Designing a minibinder against Kutzneria LigA

The target is the LigA protein from Kutzneria, and the sequence used here may be a single domain of it. The binding site is built mostly from strands and loops, mixing nonpolar patches with acidic side chains.

Target sequence: MTGFEAVAVLRGFDKTSRATRDAINEVVREQGGHIIDVTPVPGLGELASVPAADLVVATNRSLAAAAERCAAYWNVPAVVLGDGVGEHGRLVRTRQPAVSVTRDGGGQDVVVRQLRLLGPVTWSDGSAPARPAEELVLKPTIAGMVVTATYAGTTVTRPASRMIEVEITDEVVAEIDGHAGLVSSGRYEARPTTRPVCRVAVNG

Starting binder, 80 residues long: DEDAFEALIGYLQMAKRAYEGPGNPRAVKLFIKYVVSGIFGKNLSDDLLDQLLFLVINGFSENGVSEETRQKVRDIVASA

In silico complex, binder last:
Amino acid sequence: MTGFEAVAVLRGFDKTSRATRDAINEVVREQGGHIIDVTPVPGLGELASVPAADLVVATNRSLAAAAERCAAYWNVPAVVLGDGVGEHGRLVRTRQPAVSVTRDGGGQDVVVRQLRLLGPVTWSDGSAPARPAEELVLKPTIAGMVVTATYAGTTVTRPASRMIEVEITDEVVAEIDGHAGLVSSGRYEARPTTRPVCRVAVNG
Amino acid sequence: DEDAFEALIGYLQMAKRAYEGPGNPRAVKLFIKYVVSGIFGKNLSDDLLDQLLFLVINGFSENGVSEETRQKVRDIVASA
């Protein structure tokens, strides 16, 4: 890892993933840098507590979305290892849709694939009274975002080009870009946005 | 298999940290239930979840998980 001072490593919990992290650490240390082991993948609002990195490395493809999320948050490159060995390639910068999530009185976060809240929440698009949901999914799209709400056995999907307010009264389980986590109680605002994504193409 | 079990242990260490933080025991139990279902396809009863949460609270640490505790976790998952 040439030219990077702080390298965030996203890995699984298995033995192969730990070995890959150690191999990355050796390379980074030889270049005078250090790694930040970002395991488990940070939950919603938790990225602000992680030291900022110059590069994000995912040890395998199942962490691609999490790596893109971290890279988008820090505005840095992301690399996804195919076989657990570090590779260098060309830097590719793109802009992609994302959802910005802000907690009242708290941290900010970004979701690049989807946020799935698995538990009772209430939500509003600001033009109608808040509605309940037993499951709420937010996905970024080119036009904004799509909201999918499930309540009492009925699932409704609708576009949202503006802010969605979400109220969580008791902590809920969530999937954040494909990874399980916990989301604290509070009031959240979700807004469609675009984020520069800088990705290193492997074997380019 | 062994990789699936190691993944579960990792998620249970995450659950321990969540419990020690602002820690809502009900949400932590639901998290554990979700993770076990996702990894093993098993739906733990509330009794087994309580046993597993007890092991997480009392047998997990940042420095590791003893082989005795690991075996108890295996036994709980196997009995589901």

All structures here are computed rather than measured, and every effect on binding is a prediction drawn from them.

The binder meets the target with two helices and the loop between them. Helix 1 lies against target residues F13, D14 and P40, and the loop sits by target E171. Helix 2 covers a target surface that includes L118, V173, E175 and A180 through L182. Each mutant is made from, and compared with, the working design, meaning the best variant so far.

Q: Binder A7, in helix 1, only grazes target F13. What does A7E do?

A: It is expected to enhance affinity, and E7 joins the working design. The glutamate grazes F13 just as the alanine does, so the contacts do not explain the gain.

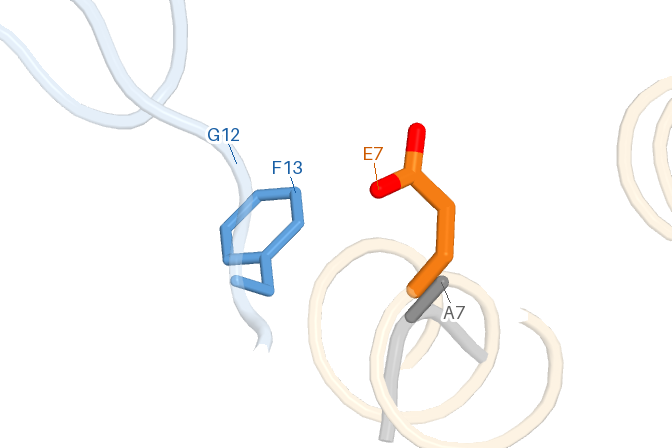
A7E beside target G12 and F13, with the old side chain gray, the new one orange and target residues blue. Dashes in these pictures mark polar contacts in a single prediction; the text goes by what most predictions agree on, which may be fewer bonds.

Q: Next door, binder E6 rests against target D14. What happens when E6R reverses its charge?

A: Expected affinity drops sharply, and E6 stays. The mutant cannot be placed reliably on the target, so there are no new contacts to interpret. Putting a positive charge near an aspartate evidently does not guarantee a useful pair.

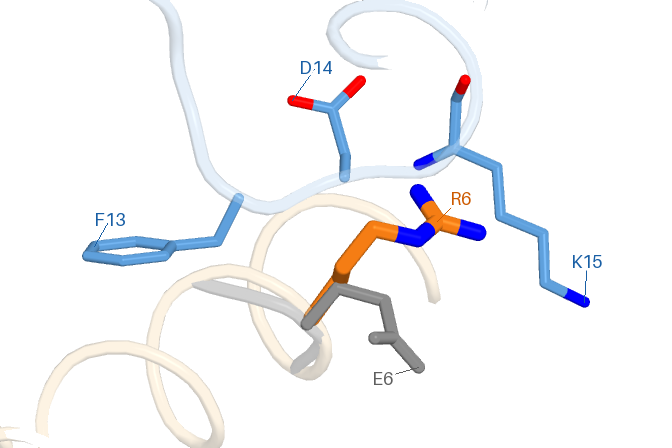
E6R overlaid on the earlier pose, with target F13, D14 and K15.

Q: Binder G23, in the loop, lightly brushes target E171. How does E6R/G23R fare, with arginines both there and beside target D14?

A: This mutant is also expected to reduce affinity greatly, and it is set aside. Again no dependable binding arrangement emerges. E6R alone could account for that, so all we learn about G23R is that it offers no rescue.

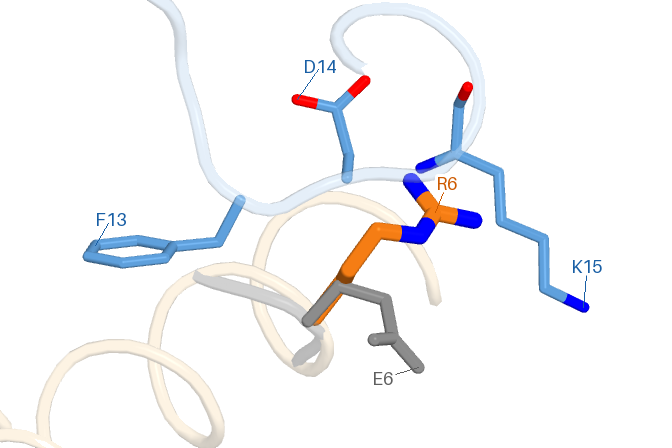
E6R from the double mutant, overlaid on the earlier pose, with target F13, D14 and K15.

Q: Binder L30, in helix 2, makes glancing contact with target V173. What comes of L30R?

A: Affinity is expected to stay about the same, and L30 is retained. The arginine hydrogen-bonds to the backbone of target E171, while binder Y11 gains contact with target A180. The cost of immobilizing a long, well-hydrated side chain may cancel these gains.

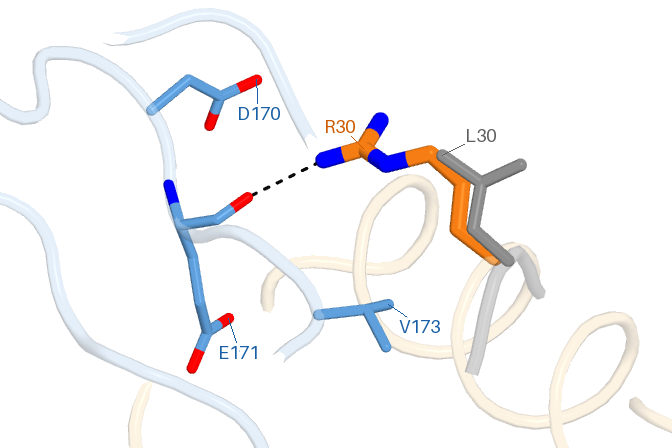
L30R with target D170, E171 and V173.

Q: Binder Y34, in helix 2, nestles against target L118, V173, E175 and A180 and hydrogen-bonds to E175. What is the effect of Y34R?

A: A large reduction in affinity is expected, so Y34 remains. The mutant has no trustworthy modelled position. Arginine could in principle pair with E175, but it probably cannot replace a ring that covers nonpolar surface while presenting a hydroxyl to that acid.

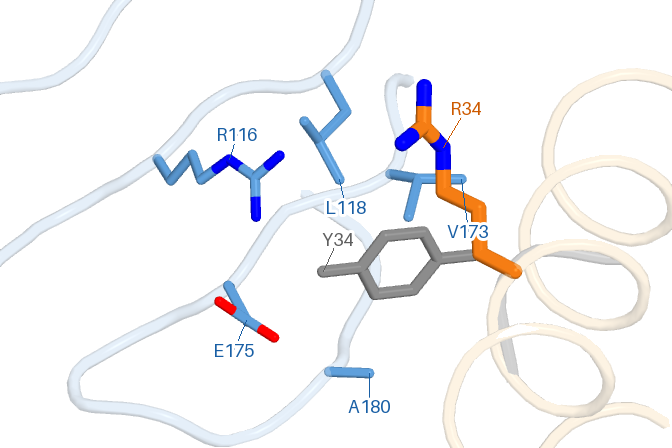
Y34R overlaid on the earlier pose, with target R116, L118, V173, E175 and A180.

Q: Binder Y11, in helix 1, leans on target F13. How does Y11N compare?

A: It is expected to reduce affinity severely and is not kept. The placement of the binder becomes uncertain. A plausible reason is that short, polar asparagine supplies neither the reach nor the broad surface of tyrosine.

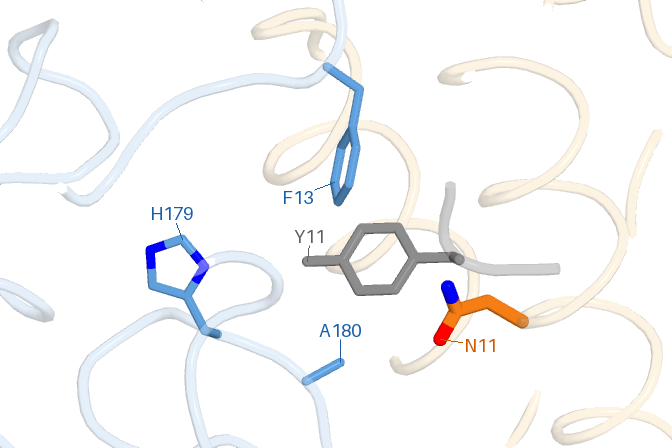
Y11N with target F13, H179 and A180.

Q: Back in the loop, where binder G23 skims target E171, what does G23K do?

A: The substitution is expected to reduce affinity, and glycine stays. Despite the nearby acid, the lysine finds no lasting partner on the target. Glycine allows backbone angles that other residues resist, and this loop may benefit from that freedom.

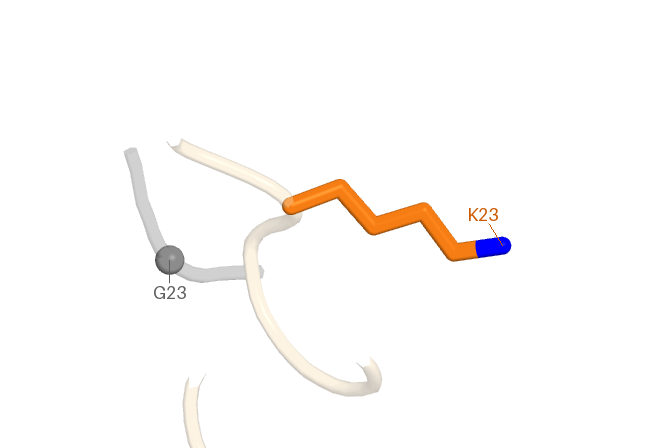
G23K, with the old binder overlaid on the new pose and no target residue close enough to draw.

Q: Binder G10 in helix 1 and V28 in helix 2 just reach target F13 and L182, respectively. What follows from enlarging both with G10F/V28I?

A: Together they are expected to reduce affinity, and neither is adopted. F10 presses against target F13 and P40, while I28 lightly meets target E171 and L182. Binder D3 gains bonds to target R18 and the K15 backbone, and binder E7 settles against F13. However, binder E6 loses target D14, and binder Y11 loses F13. The new ring may displace useful helix 1 contacts, though the two substitutions cannot be judged separately.

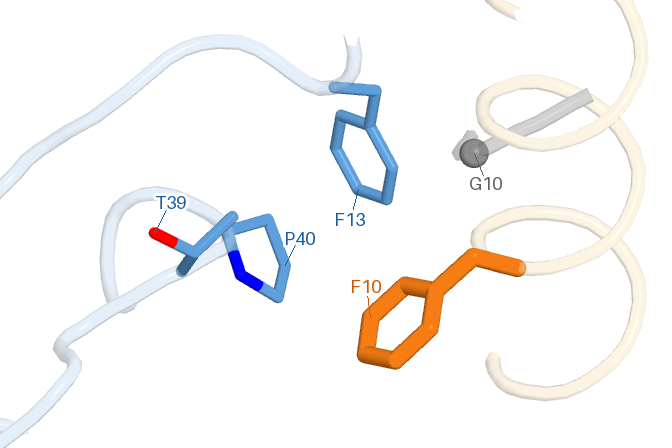
G10F with target F13, T39 and P40.

Q: Binder G38 lies one turn beyond Y34 in helix 2 and has no consistent contact with the target. What does G38K change?

A: It is expected to enhance affinity greatly, and K38 enters the working design alongside E7. The lysine forms a salt bridge with target E175 and a hydrogen bond to the backbone of target G178. Binder F31 gains contact with target V173, and binder Y11 trades target F13 for A180. The likely benefit is that a long, positive side chain extends the interface to an acid and a backbone oxygen within its reach.

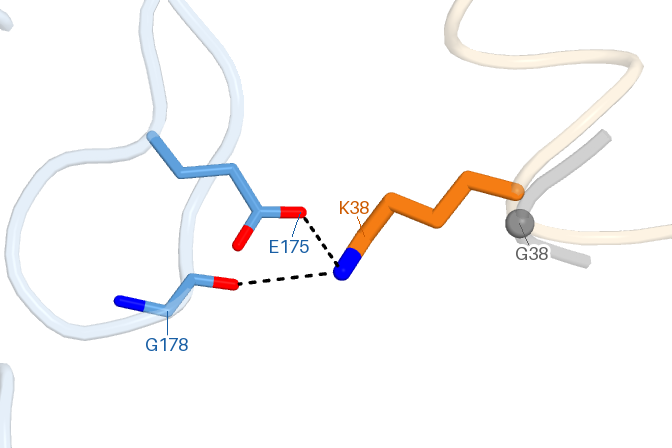
G38K with target E175 and G178.

Q: Binder G10 still makes only faint contact with target F13. How does G10D perform?

A: Reduced affinity is expected, so G10 is kept. The aspartate forms salt bridges with target R11 and R18 and lies against F13 and P40, and binder Y11 also reaches P40. Binder D3 moves clear of the like charge on target D14, but binder E6 loses its contact with D14. Both mutants that add a side chain at position 10 lose that contact, suggesting that glycine lets helix 1 sit more favorably.

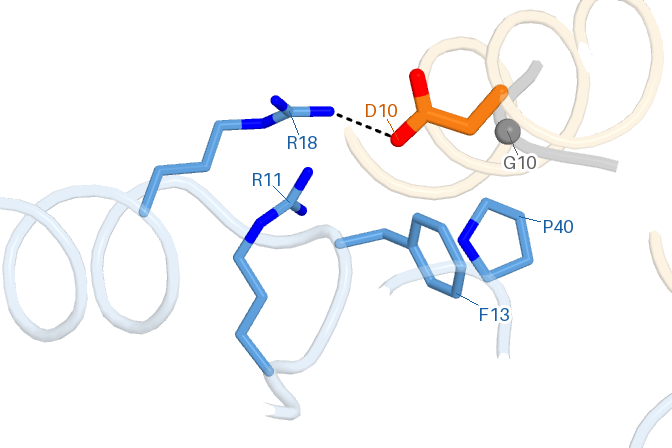
G10D with target R11, F13, R18 and P40.

Q: Binder A27, early in helix 2, tucks against target E171. What is the result of A27H?

A: This substitution is expected to reduce affinity steeply and is left behind. The histidine contacts and hydrogen-bonds to target D170 and E171, while binder D3 no longer rests on target D14. The new bonds may not repay the cost of fitting in a ring and stripping water from the acids.

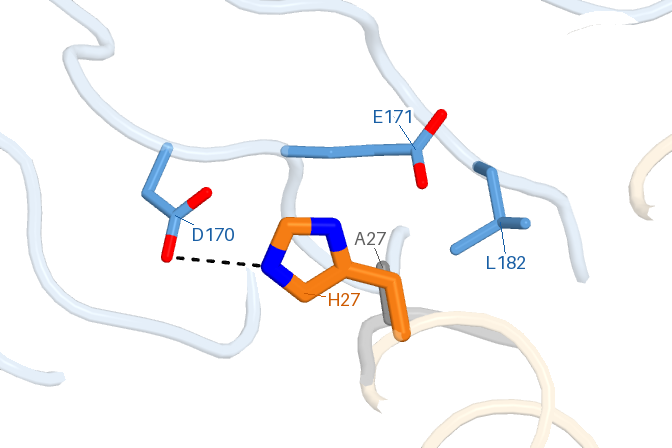
A27H with target D170, E171 and L182.

Q: What if A27K puts a flexible, positive side chain in that same spot against target E171?

A: It is expected to reduce affinity as well, though less than histidine, and A27 stays. The lysine lies along both target acids, forming a salt bridge with D170 and a hydrogen bond to the E171 backbone. Binder D3 again loses its packing with target D14. Two larger residues add bonds yet fare worse, which suggests that small size matters here.

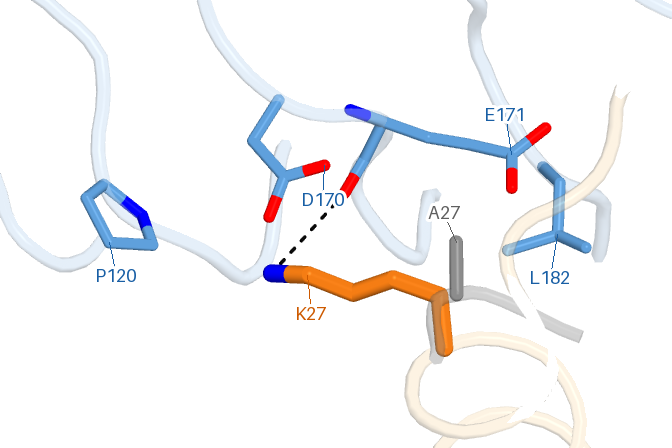
A27K with target P120, D170, E171 and L182.

Q: In helix 1, binder M14 sits against target P40, while binder P22, at the helix end, has no persistent target contact. What does M14Y/P22R do?

A: The pair is expected to enhance affinity, and both substitutions pass into the working design. Y14 keeps the P40 contact, reaches target E46 and G181, and hydrogen-bonds to E46 and the backbone of target L182. R22 lies against target E171 in a salt bridge. Binder N24 gains a hydrogen bond to E171, while binder D3 gives up its packing with target D14. The gain could come from the tyrosine's ring and hydroxyl, the new charge pair, or both.

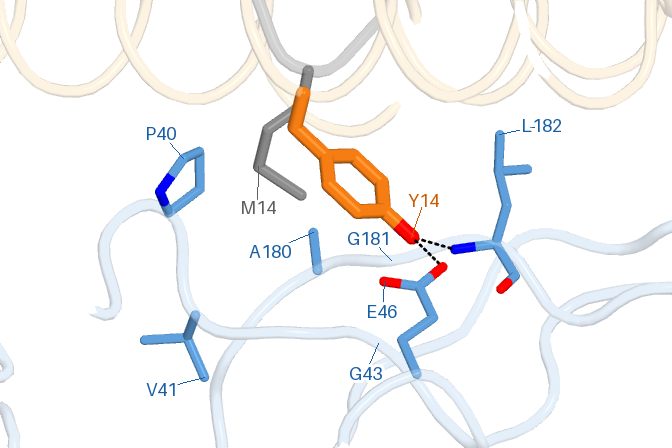
M14Y with target P40, E46, G181 and L182 among the surrounding residues.

Q: Binder R26, in helix 2, forms a salt bridge with target D170. How does the neutral replacement R26Q compare?

A: It is expected to reduce affinity, so R26 remains. Glutamine makes no stable contact with the target, and the hydrogen bond from binder N24 to target E171 disappears too. The salt bridge probably helps hold the neighboring binder loop against this acidic patch.

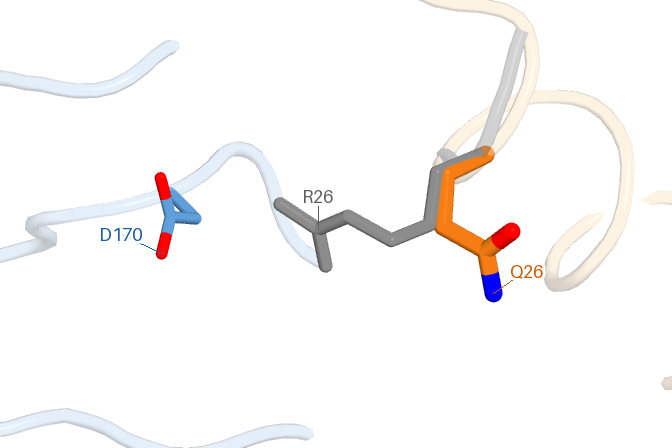
R26Q with target D170.

Q: Binder F31, in helix 2, covers target V173, A180, G181 and L182, while binder R26 pairs with target D170. What happens with R26K/F31R?

A: The mutant is expected to reduce affinity drastically, and the working design is unchanged. No convincing bound arrangement is found. Lysine preserves the charge at position 26, so the likelier cause is replacing a ring on a nonpolar patch with charged arginine, although neither substitution is tested alone.

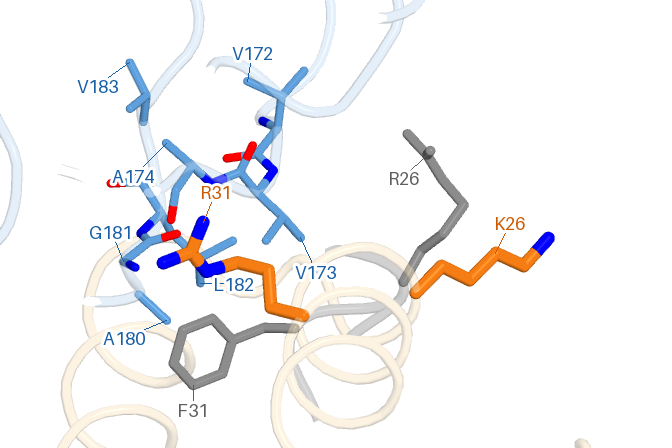
R26K/F31R overlaid on the earlier pose, with target residues including V173, A180, G181 and L182.

The best design overall carries A7E/M14Y/P22R/G38K, a combination expected to enhance affinity greatly over the start, and its interface is modelled with confidence.

Final sequence: DEDAFEELIGYLQYAKRAYEGRGNPRAVKLFIKYVVSKIFGKNLSDDLLDQLLFLVINGFSENGVSEETRQKVRDIVASA

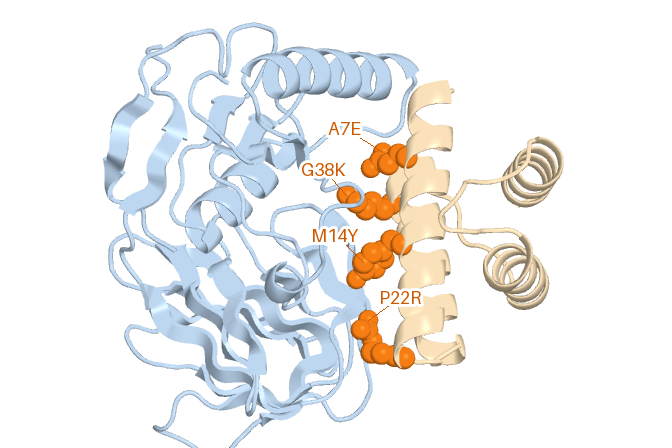
The whole final complex, with the target pale blue, the binder pale orange and side chains that differ from the start as orange spheres.

For this target, the predictions favor an aromatic center. Binder F31 and Y34 cover the largely nonpolar surface around target V173 and A180, and in the final model Y34 also hydrogen-bonds to target R116 and E175. From helix 1, binder Y11 engages target A180 and its backbone, while binder Y14 spans target P40, E46 and the L182 backbone.

Around that center, they favor positive side chains at particular binder positions: K38 for target E175, R26 for target D170 and R22 for target E171, with the caveat that R22 is assessed only together with Y14. Glutamate is preferred at binder positions 6 and 7, for reasons the contacts leave unclear.

The predictions argue against swapping the binder's central rings for charged or small polar residues, reversing the charge at E6, neutralizing R26, or enlarging G10, G23 and A27. Extra hydrogen bonds and salt bridges are not enough in themselves, and appear to help where a side chain can reach its partner without disturbing the fit around it.